Mutating an antibody Fv against an Achromobacter GrlR family regulatory protein

The antibody covers a patch of loops and neighboring strands on its target, a GrlR family regulatory protein from Achromobacter. Through the middle runs a loop of prolines and aliphatic residues with a glutamine among them. Arginines and a tyrosine lie to one side, an aspartate and more nonpolar residues to the other. Every structure here, and every gain, loss or tie, is computed rather than measured.

The target sequence, possibly one domain of the full protein, is: MLNGLWHLVFQVPGDHGGGAVVIDGGKALGGDAACTYIGKITEQDGEVSGELAIRYVNRAFPPLIPQLPNYTVVVIGRLDGKSLKLVGTLPGVPGAPEISITGTKHTDL

The starting Fv is: VH: EVQLVESGGVVVQPGGSLRLSCAASGFTISKSTLSWVRQAPGKGLEWVSLIISKIDLTYYADSVKGRFTISRDNSKNSLYLQMSSLRAEDTALYYCASNNSGSEEKPGFGMPVWGKGTTVTVSS VL: DIQMTQSPSSLSASVGDRVTITCQASQVVDDFLNWYQQKPGKAPKLLIYDASNLYTGVPSRFSGSGSGTDFTFTISSLQPEDIATYYCQQALSPSRTFGPGTKVDIK

The predicted pose of the binder on its target:
């Protein structure tokens, strides 16, 4: 079941970050110390797809991708029980690296 | 003592090629975001190219895309701008600039550190 | 790319006058907007970052405000050393486009 509160780990070459997101009925809302995440994430037959708008809001903390404050991440991957494995791409930023995303469900809704 | 020093600007023929260099000291370019910014005689500032060194992301102004390549050499702590198919409108003073001030204070998304520039003249 | 405009293109004012320069972005840039000063023959100098934050060592007579698409730069009391061209620059996108500049002169 995709609905729930998820802990996320993001990886790019040479760095990593973490955040949390609530997914409910395809709507995704979350964030980390620096950024908010707003978008849609859906699942069919274990296949997950979606997109998140990432906005840099808390200037006390650096964003995962330095000097890039707002962007869209398009995600694809799989749900397996309480685990998510996703790959994120940044279509508005040609040449940006893929983001590896792993998720663990903390709480059902 | 954070410093950027540009070099390589010369007079060159239209259609020619040229590589500009920018040597950094007082900070490491591998953790920095750097830009080339140019200024034609009597004109305003024009952003040319950017590199986010940490993830090797490069970006170009439409006016130079396909003709210019930004790159870096971490061992020499240096930034480069390879220019080809040069045109008269590329005549300008070329600055390199950095978000990294060498201090813990961060100037947000501003560029506090600039070199003195190097002049490129494209003339037949 | 995000287009930037500035008004006025030039102005003349007396020492002690309040000077106001505006900058407009073609798209929302939130508060990712910087202001630079450039004196003749010199490299640009960062004054204001992220719309309203004064960079270290910059005199307090300089200020910035605004968000979204409309931004204002103010010199509260113009001094002779403020003769320069002032540029805004958006930093929301990797294409860090500048405004066309505003020349400020003393009468």
């Amino acid at each position: 079941m995709l609905n729930g509160l998820w802990h996320l780990v993001f990886q790019v070459p040479g760095d990593h970050g973490g955040g949390a997101v609530v997914i409910d009925g395809g709507k995704a809302l979350g964030g980390d110390a620096a950024c908010t995440y707003i978008g849609k994430i859906t699942e069919q037959d274990g296949e997950v797809s979606g997109e998140l708008a990432i906005r840099y809001v808390n200037r006390a903390f650096p964003p995962l991708i330095p000097q890039l404050p707002n962007y869209t991440v398009v995600v694809i991957g799989r749900l397996d029980g309480k685990s998510l494995k996703l790959v994120g791409t940044l279509p508005g930023v040609p040449g940006a690296p893929e983001i590896s995303i792993t998720g663990t469900k903390h709480t059902d809704l | 003592e954070v410093q950027l020093v540009e070099s390589g600007g010369v007079v060159v023929q239209p259609g020619g090629s040229l590589r500009l260099s920018c040597a950094a000291s007082g900070f490491t370019i591998s953790k920095s975001t750097l830009s080339w910014v140019r200024q034609a005689p009597g004109k305003g500032l024009e952003w040319v190219s950017l590199i986010i060194s940490k993830i090797d992301l490069t970006y170009y102004a439409d006016s130079v895309k396909g003709r210019f390549t930004i790159s870096r050499d971490n061992s020499k702590n240096s930034l480069y701008l390879q220019m080809s198919s040069l045109r008269a409108e590329d005549t300008a003073l070329y600055y390199c600039a950095s978000n990294n001030s060498g201090s813990e204070e961060k100037p947000g998304f501003g560029m506090p550190v600039w070199g003195k520039g190097t002049t490129v003249t494209v003339s037949s | 790319d995000i287009q930037m405009t500035q008004s006025p293109s030039s102005l003349s004012a007396s020492v002690g006058d309040r000077v106001t320069i505006t900058c407009q972005a073609s798209q929302v840039v939130d508060d990712f907007l910087n202001w630079y000063q450039q004196k003749p023959g010199k490299a640009p100098k960062l004054l204001i970052y992220d719309a309203s934050n004064l960079y270290t060592g910059v005199p307090s007579r300089f200020s910035g405000s605004g968000s979204g698409t409309d931004f204002t730069f103010t010199i509260s009391s113009l001094q002779p050393e403020d003769i320069a061209t002032y540029y805004c620059q958006q930093a929301l996108s990797p294409s860090r486009t500048f405004g066309p500049g505003t020349k400020v002169d003393i009468k």

Numbering runs sequentially along each chain, not by an antibody scheme. Antibody residues are marked heavy or light, and all others belong to the target. At the start, the heavy chain meets D15, the loop residues I65 to Q67, and V93 and P97, while the light chain lies over L68 to N70 and reaches R55 and R59. Each candidate is made from the best design so far, the baseline, and compared with it.

Candidate 1. Light D31Y, in CDR-L1, is predicted to be far worse than the baseline. Light D31 forms a salt bridge with the target's R59, and with tyrosine there the antibody has no reliable modelled placement. Tyrosine can stack against arginine, but it is bulky and uncharged, so the likely problem is the lost charge pairing, the added size, or both. Light D31 stays.

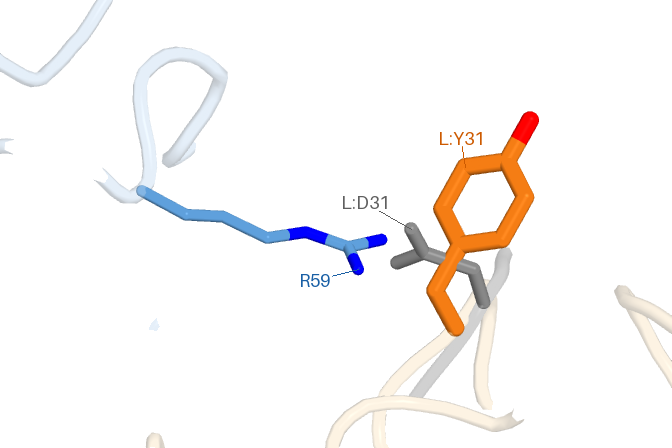
Light D31Y beside the target's R59, with the old side chain gray, the new one orange and target residues blue. Here and below, any dashes link polar atoms that lie close in one sampled model; a bond that most other predictions lack is treated as absent in the text.

Candidate 2. Set against the baseline, heavy S53T has superior predicted binding. Neither serine nor threonine at this CDR-H2 position keeps a steady contact with the target, but nearby heavy I55 gains packing against V12. The branched threonine may shape the loop so that its neighbor fits better, though that is an inference. Heavy T53 joins the baseline.

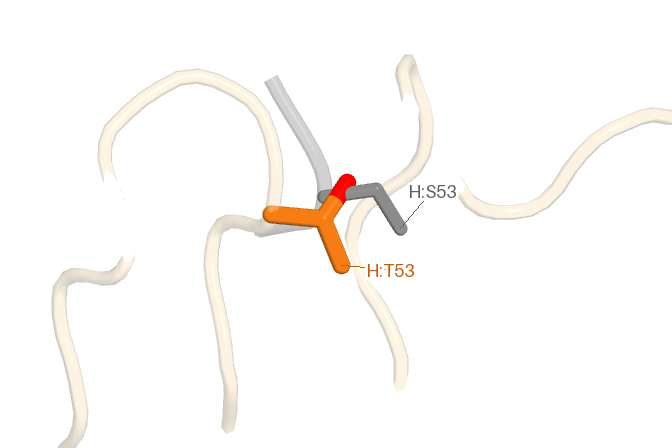
Heavy S53T, with no target residue near enough to draw.

Candidate 3. Versus the baseline, the combination of heavy K54D, light F32T and light L92K is expected to be a much weaker binder. Heavy K54 in CDR-H2 lies against D15 and P66, forms a salt bridge with D15 and hydrogen-bonds to the L64 backbone. Light F32 in CDR-L1 covers Y56, R59 and P69, and light L92 in CDR-L3 rests on P69 and N70. The candidate yields no dependable pose. An aspartate would face the like-charged D15, threonine offers less surface than an aromatic ring, and lysine puts a positive charge near the target's arginines. Any of these could matter, and none is kept.

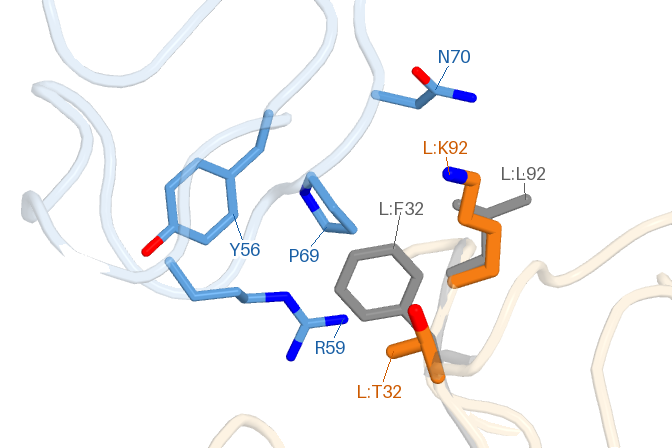
Light L92K and light F32T overlaid on the baseline pose, with the target's Y56, R59, P69 and N70.

Candidate 4. Heavy N99S, heavy F109V and light L92E together are predicted to be worse than the baseline. In CDR-H3, heavy S99 touches Q67 as the asparagine does, but heavy V109 reaches only Q67, where the phenylalanine also covers Y56 and P69. Light E92 trades packing on P69 and N70 for a hydrogen bond to N70. Elsewhere, heavy Y59 leaves L68, heavy L57 meets G95, heavy K106 meets P62, and light R96 gains a hydrogen bond to Q67. Lost nonpolar cover around P69 plausibly outweighs these gains, although no single mutation can be blamed. The baseline holds.

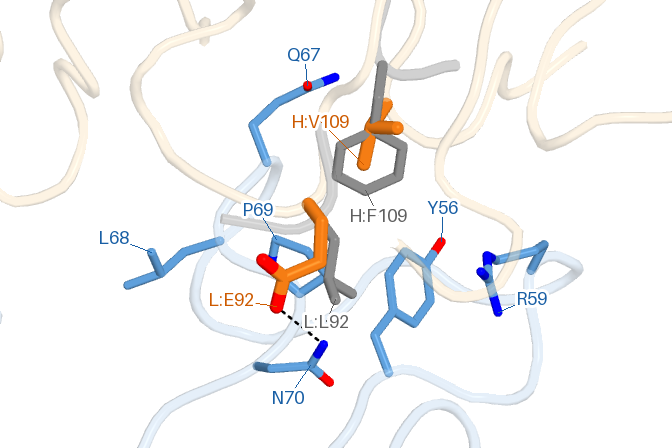
Heavy F109V and light L92E among the target's Y56, R59 and Q67 to N70.

Candidate 5. Light D31Y, now on the background carrying heavy T53, shows greatly inferior predicted binding to the baseline. Again the aspartate that pairs with R59 is removed, and again no trustworthy pose emerges. The change in CDR-H2 evidently does not make up for this mutation, which is dropped.

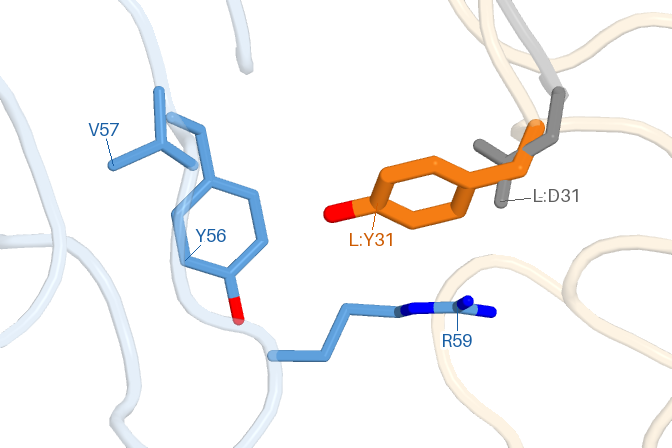
Light D31Y near the target's Y56, V57 and R59.

Candidate 6. With heavy T58K, heavy N100G and heavy P112A, the antibody is modelled as a stronger binder than the baseline. Heavy position 58 in CDR-H2 only grazes V93, as threonine or as lysine, and heavy positions 100 and 112 in CDR-H3 have no lasting target contact before or after. The contacts do not explain the gain. Introducing glycine and removing proline could let CDR-H3 settle differently, but no candidate separates the mutations. All three are carried forward.

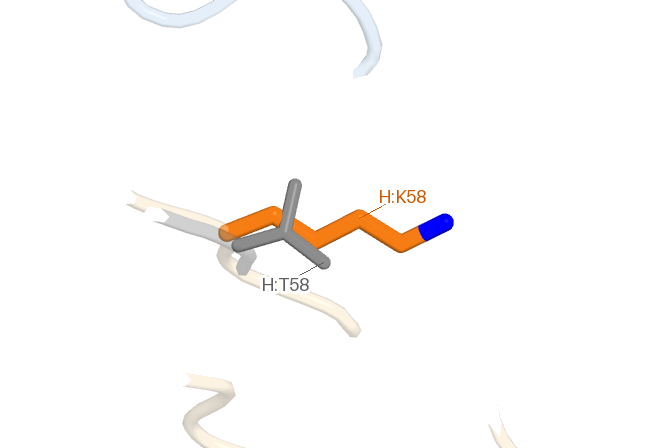
Heavy T58K, with no target residue close enough to show.

Candidate 7. Light D50P, in CDR-L2, is computed to be far worse than the baseline. Light D50 lies against R59 and forms a salt bridge with it, sharing that arginine with light D31. Proline hardly reaches R59, the pose shifts, and heavy L57 picks up G95. Losing the charge is a likely cause, and proline's restricted backbone may add to the cost. The aspartate is retained.

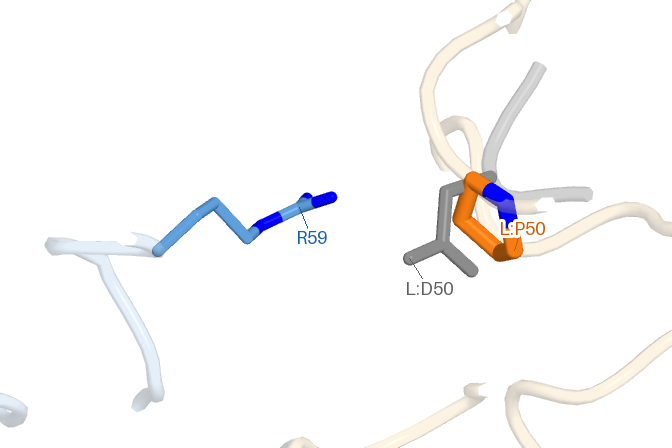
Light D50P next to the target's R59.

Candidate 8. When heavy I52E, heavy F109L and light L92I are combined, predicted binding is far inferior to the baseline's. Heavy I52 in CDR-H2 sits on P66, Q67 and L68, whereas the glutamate misses L68 and brings a charge to a largely nonpolar spot. Heavy L109 keeps P69 but loses Y56 and Q67, and light I92 merely brushes P69 and N70. Heavy Y59 also leaves V93, and the hydrogen bond from the heavy G108 backbone to Q67 disappears. The hold on the central loop seems to loosen from several sides at once, and the set is discarded.

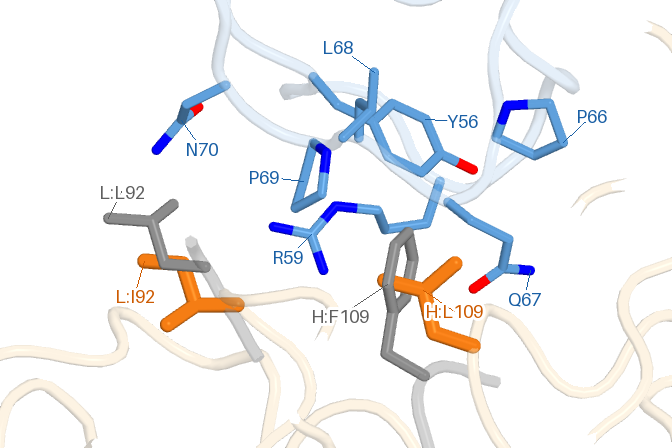
Heavy F109L and light L92I with the target's Y56, R59 and P66 to N70.

Candidate 9. Light A91D, in CDR-L3, is expected to bind much more weakly than the baseline. The alanine makes only a glancing contact with P69, yet the aspartate variant cannot be placed with confidence. Light A91 may occupy a tight, sheltered space where a carboxylate finds no partner. A residue with little contact is not necessarily free to change, and the alanine stays.

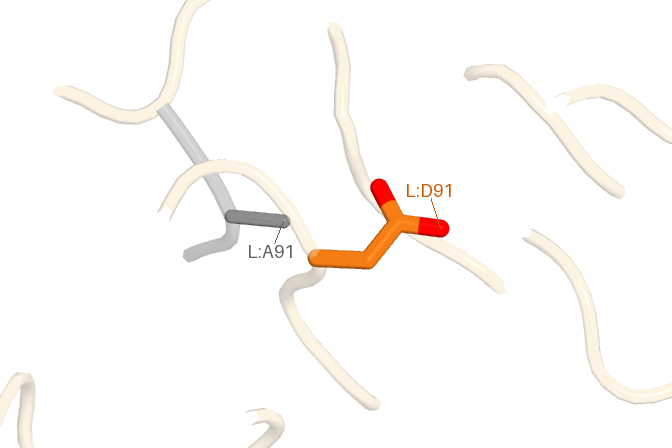
Light A91D, with no target residue within drawing distance.

Candidate 10. Light L92W is predicted to be better than the baseline. Tryptophan keeps the leucine's packing on P69 and N70, extends to R55, and adds a hydrogen bond from its backbone to N70. A broad indole ring suits both the face of a proline and the flat end of an arginine, which probably accounts for some of the gain. The lysine, glutamate and isoleucine tried here lack such a surface, though each came with other mutations. Light W92 enters the baseline.

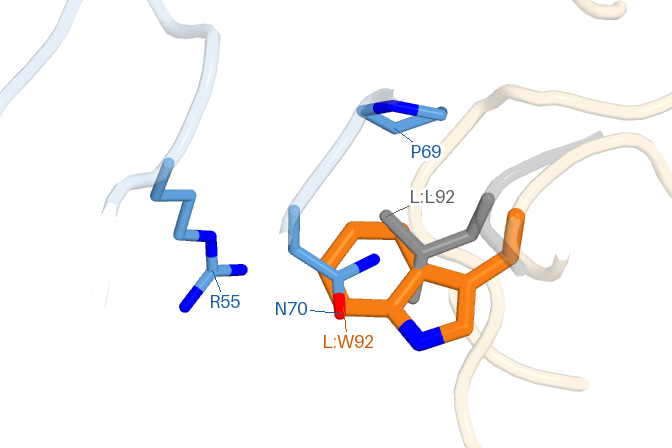
Light L92W with the target's R55, P69 and N70.

Candidate 11. Compared with the baseline, heavy I52F has far inferior computed binding. Isoleucine fits against P66, Q67 and L68, while phenylalanine leaves the complex without a convincing pose. Both are hydrophobic, so shape is the likelier issue: a rigid ring may not fit this close to the target loop. With the earlier glutamate, this suggests a preference for a compact nonpolar residue. Heavy I52 remains.

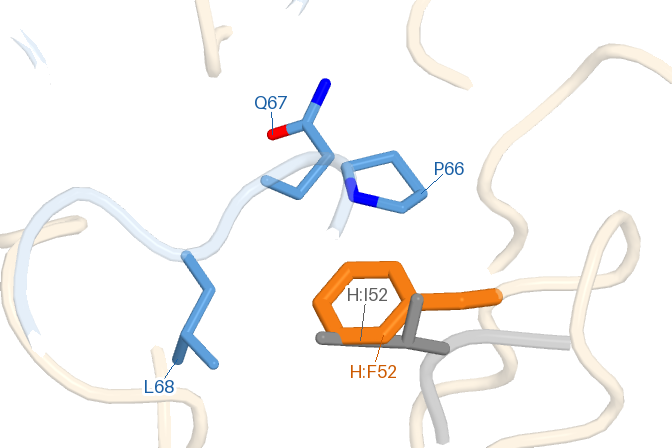
Heavy I52F beside the target's P66, Q67 and L68.

Candidate 12. Heavy G108R, in CDR-H3, is predicted to be a weaker binder than the baseline. The backbone hydrogen bond to Q67 survives, and the new side chain lies against R59. That added contact brings like charges together, just where the light-chain aspartates engage the target. Repulsion probably costs more than the packing returns, so glycine is kept.

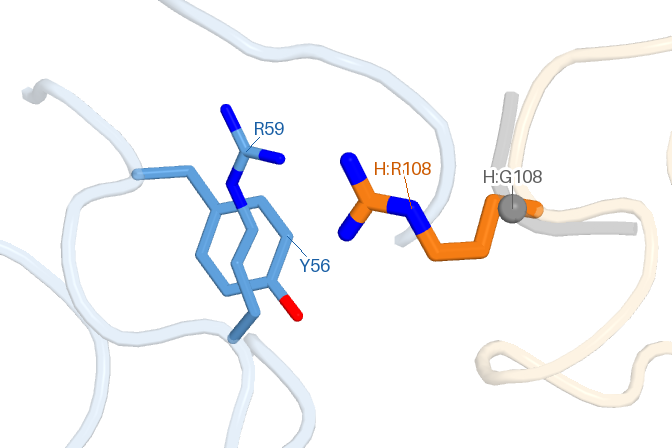
Heavy G108R near the target's Y56 and R59.

Candidate 13. Heavy N99Y comes out about equivalent to the baseline in the prediction. In this background the asparagine scarcely touches Q67, whereas tyrosine packs against it. Light R96 gains a hydrogen bond to Q67, but heavy I52 loses its contact with that residue. The contacts around the glutamine seem to be redistributed with no net benefit, and the baseline is unchanged.

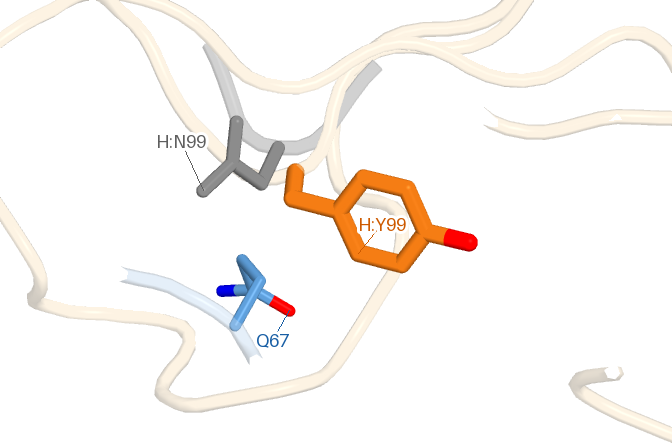
Heavy N99Y next to the target's Q67.

Candidate 14. For light D50Q, modelled binding is inferior to that of the baseline. Glutamine is polar but neutral, and the salt bridge with R59 dwindles to a marginal touch. Heavy N99 gains packing on Q67 and heavy F109 on L68, while heavy I52 loses Q67. Since both glutamine and proline give up the salt bridge and both do worse, the negative charge itself appears to matter. Light D50 stays.

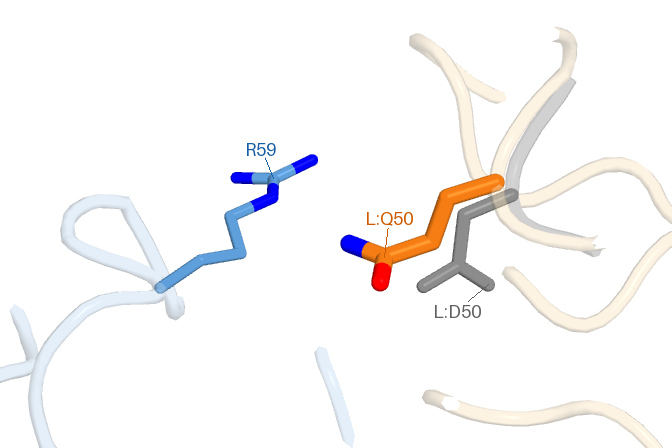
Light D50Q beside the target's R59.

Candidate 15. Versus the baseline, heavy I52F with heavy L57F and light D50G is expected to be a far weaker binder. In the baseline, heavy I52 covers P66 to L68, heavy L57 in CDR-H2 rests on L90 and A96, and light D50 pairs with R59. The candidate has no credible pose. Heavy I52F has the same effect alone, and glycine cannot form the salt bridge, so little can be learned about heavy L57F. None is carried forward.

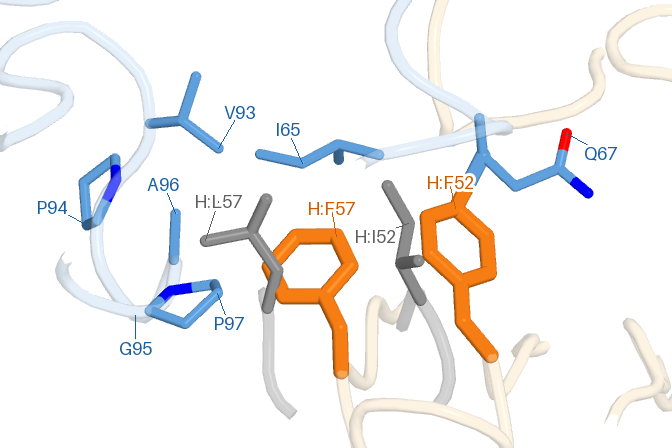
Heavy L57F and heavy I52F with the target's I65, Q67 and V93 to P97.

The best design overall is candidate 10, which carries heavy S53T, T58K, N100G and P112A together with light L92W. It is predicted to bind far better than the starting Fv, and its interface is modelled with confidence.

Its sequence is: VH: EVQLVESGGVVVQPGGSLRLSCAASGFTISKSTLSWVRQAPGKGLEWVSLIITKIDLKYYADSVKGRFTISRDNSKNSLYLQMSSLRAEDTALYYCASNGSGSEEKPGFGMAVWGKGTTVTVSS VL: DIQMTQSPSSLSASVGDRVTITCQASQVVDDFLNWYQQKPGKAPKLLIYDASNLYTGVPSRFSGSGSGTDFTFTISSLQPEDIATYYCQQAWSPSRTFGPGTKVDIK

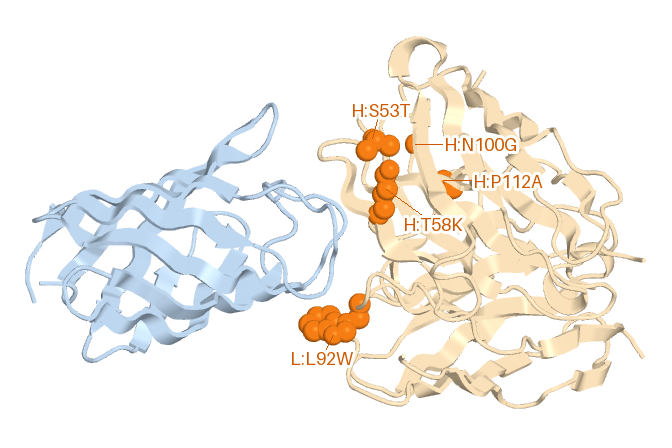
The whole final complex, with the target pale blue, the antibody pale orange and the side chains that differ from the start as orange spheres.

The predictions favor a binder that fits closely around the target's P66 to N70. That means a compact aliphatic residue at heavy 52, a small one at light 91 and a broad aromatic at light 92. Aromatics at heavy 109 and light 32 also cover P69, though they are only changed in combinations. Q67 is held by heavy T33 and by hydrogen bonds from the heavy G108 backbone and light R96. Heavy I55, L57 and Y59 and light P94 supply the surrounding nonpolar packing, and small changes away from direct contact, such as heavy S53T, can help.

The predictions also favor complementary charges at the edges. Aspartates at light 31 and 50 facing R59 have the clearest support, while light D30 with R55 and heavy K54 with D15 are not tested alone. The changes to avoid are removing the acids around R59, placing a positive charge beside it at heavy 108, forcing a ring into heavy 52, and putting an acid at light 91.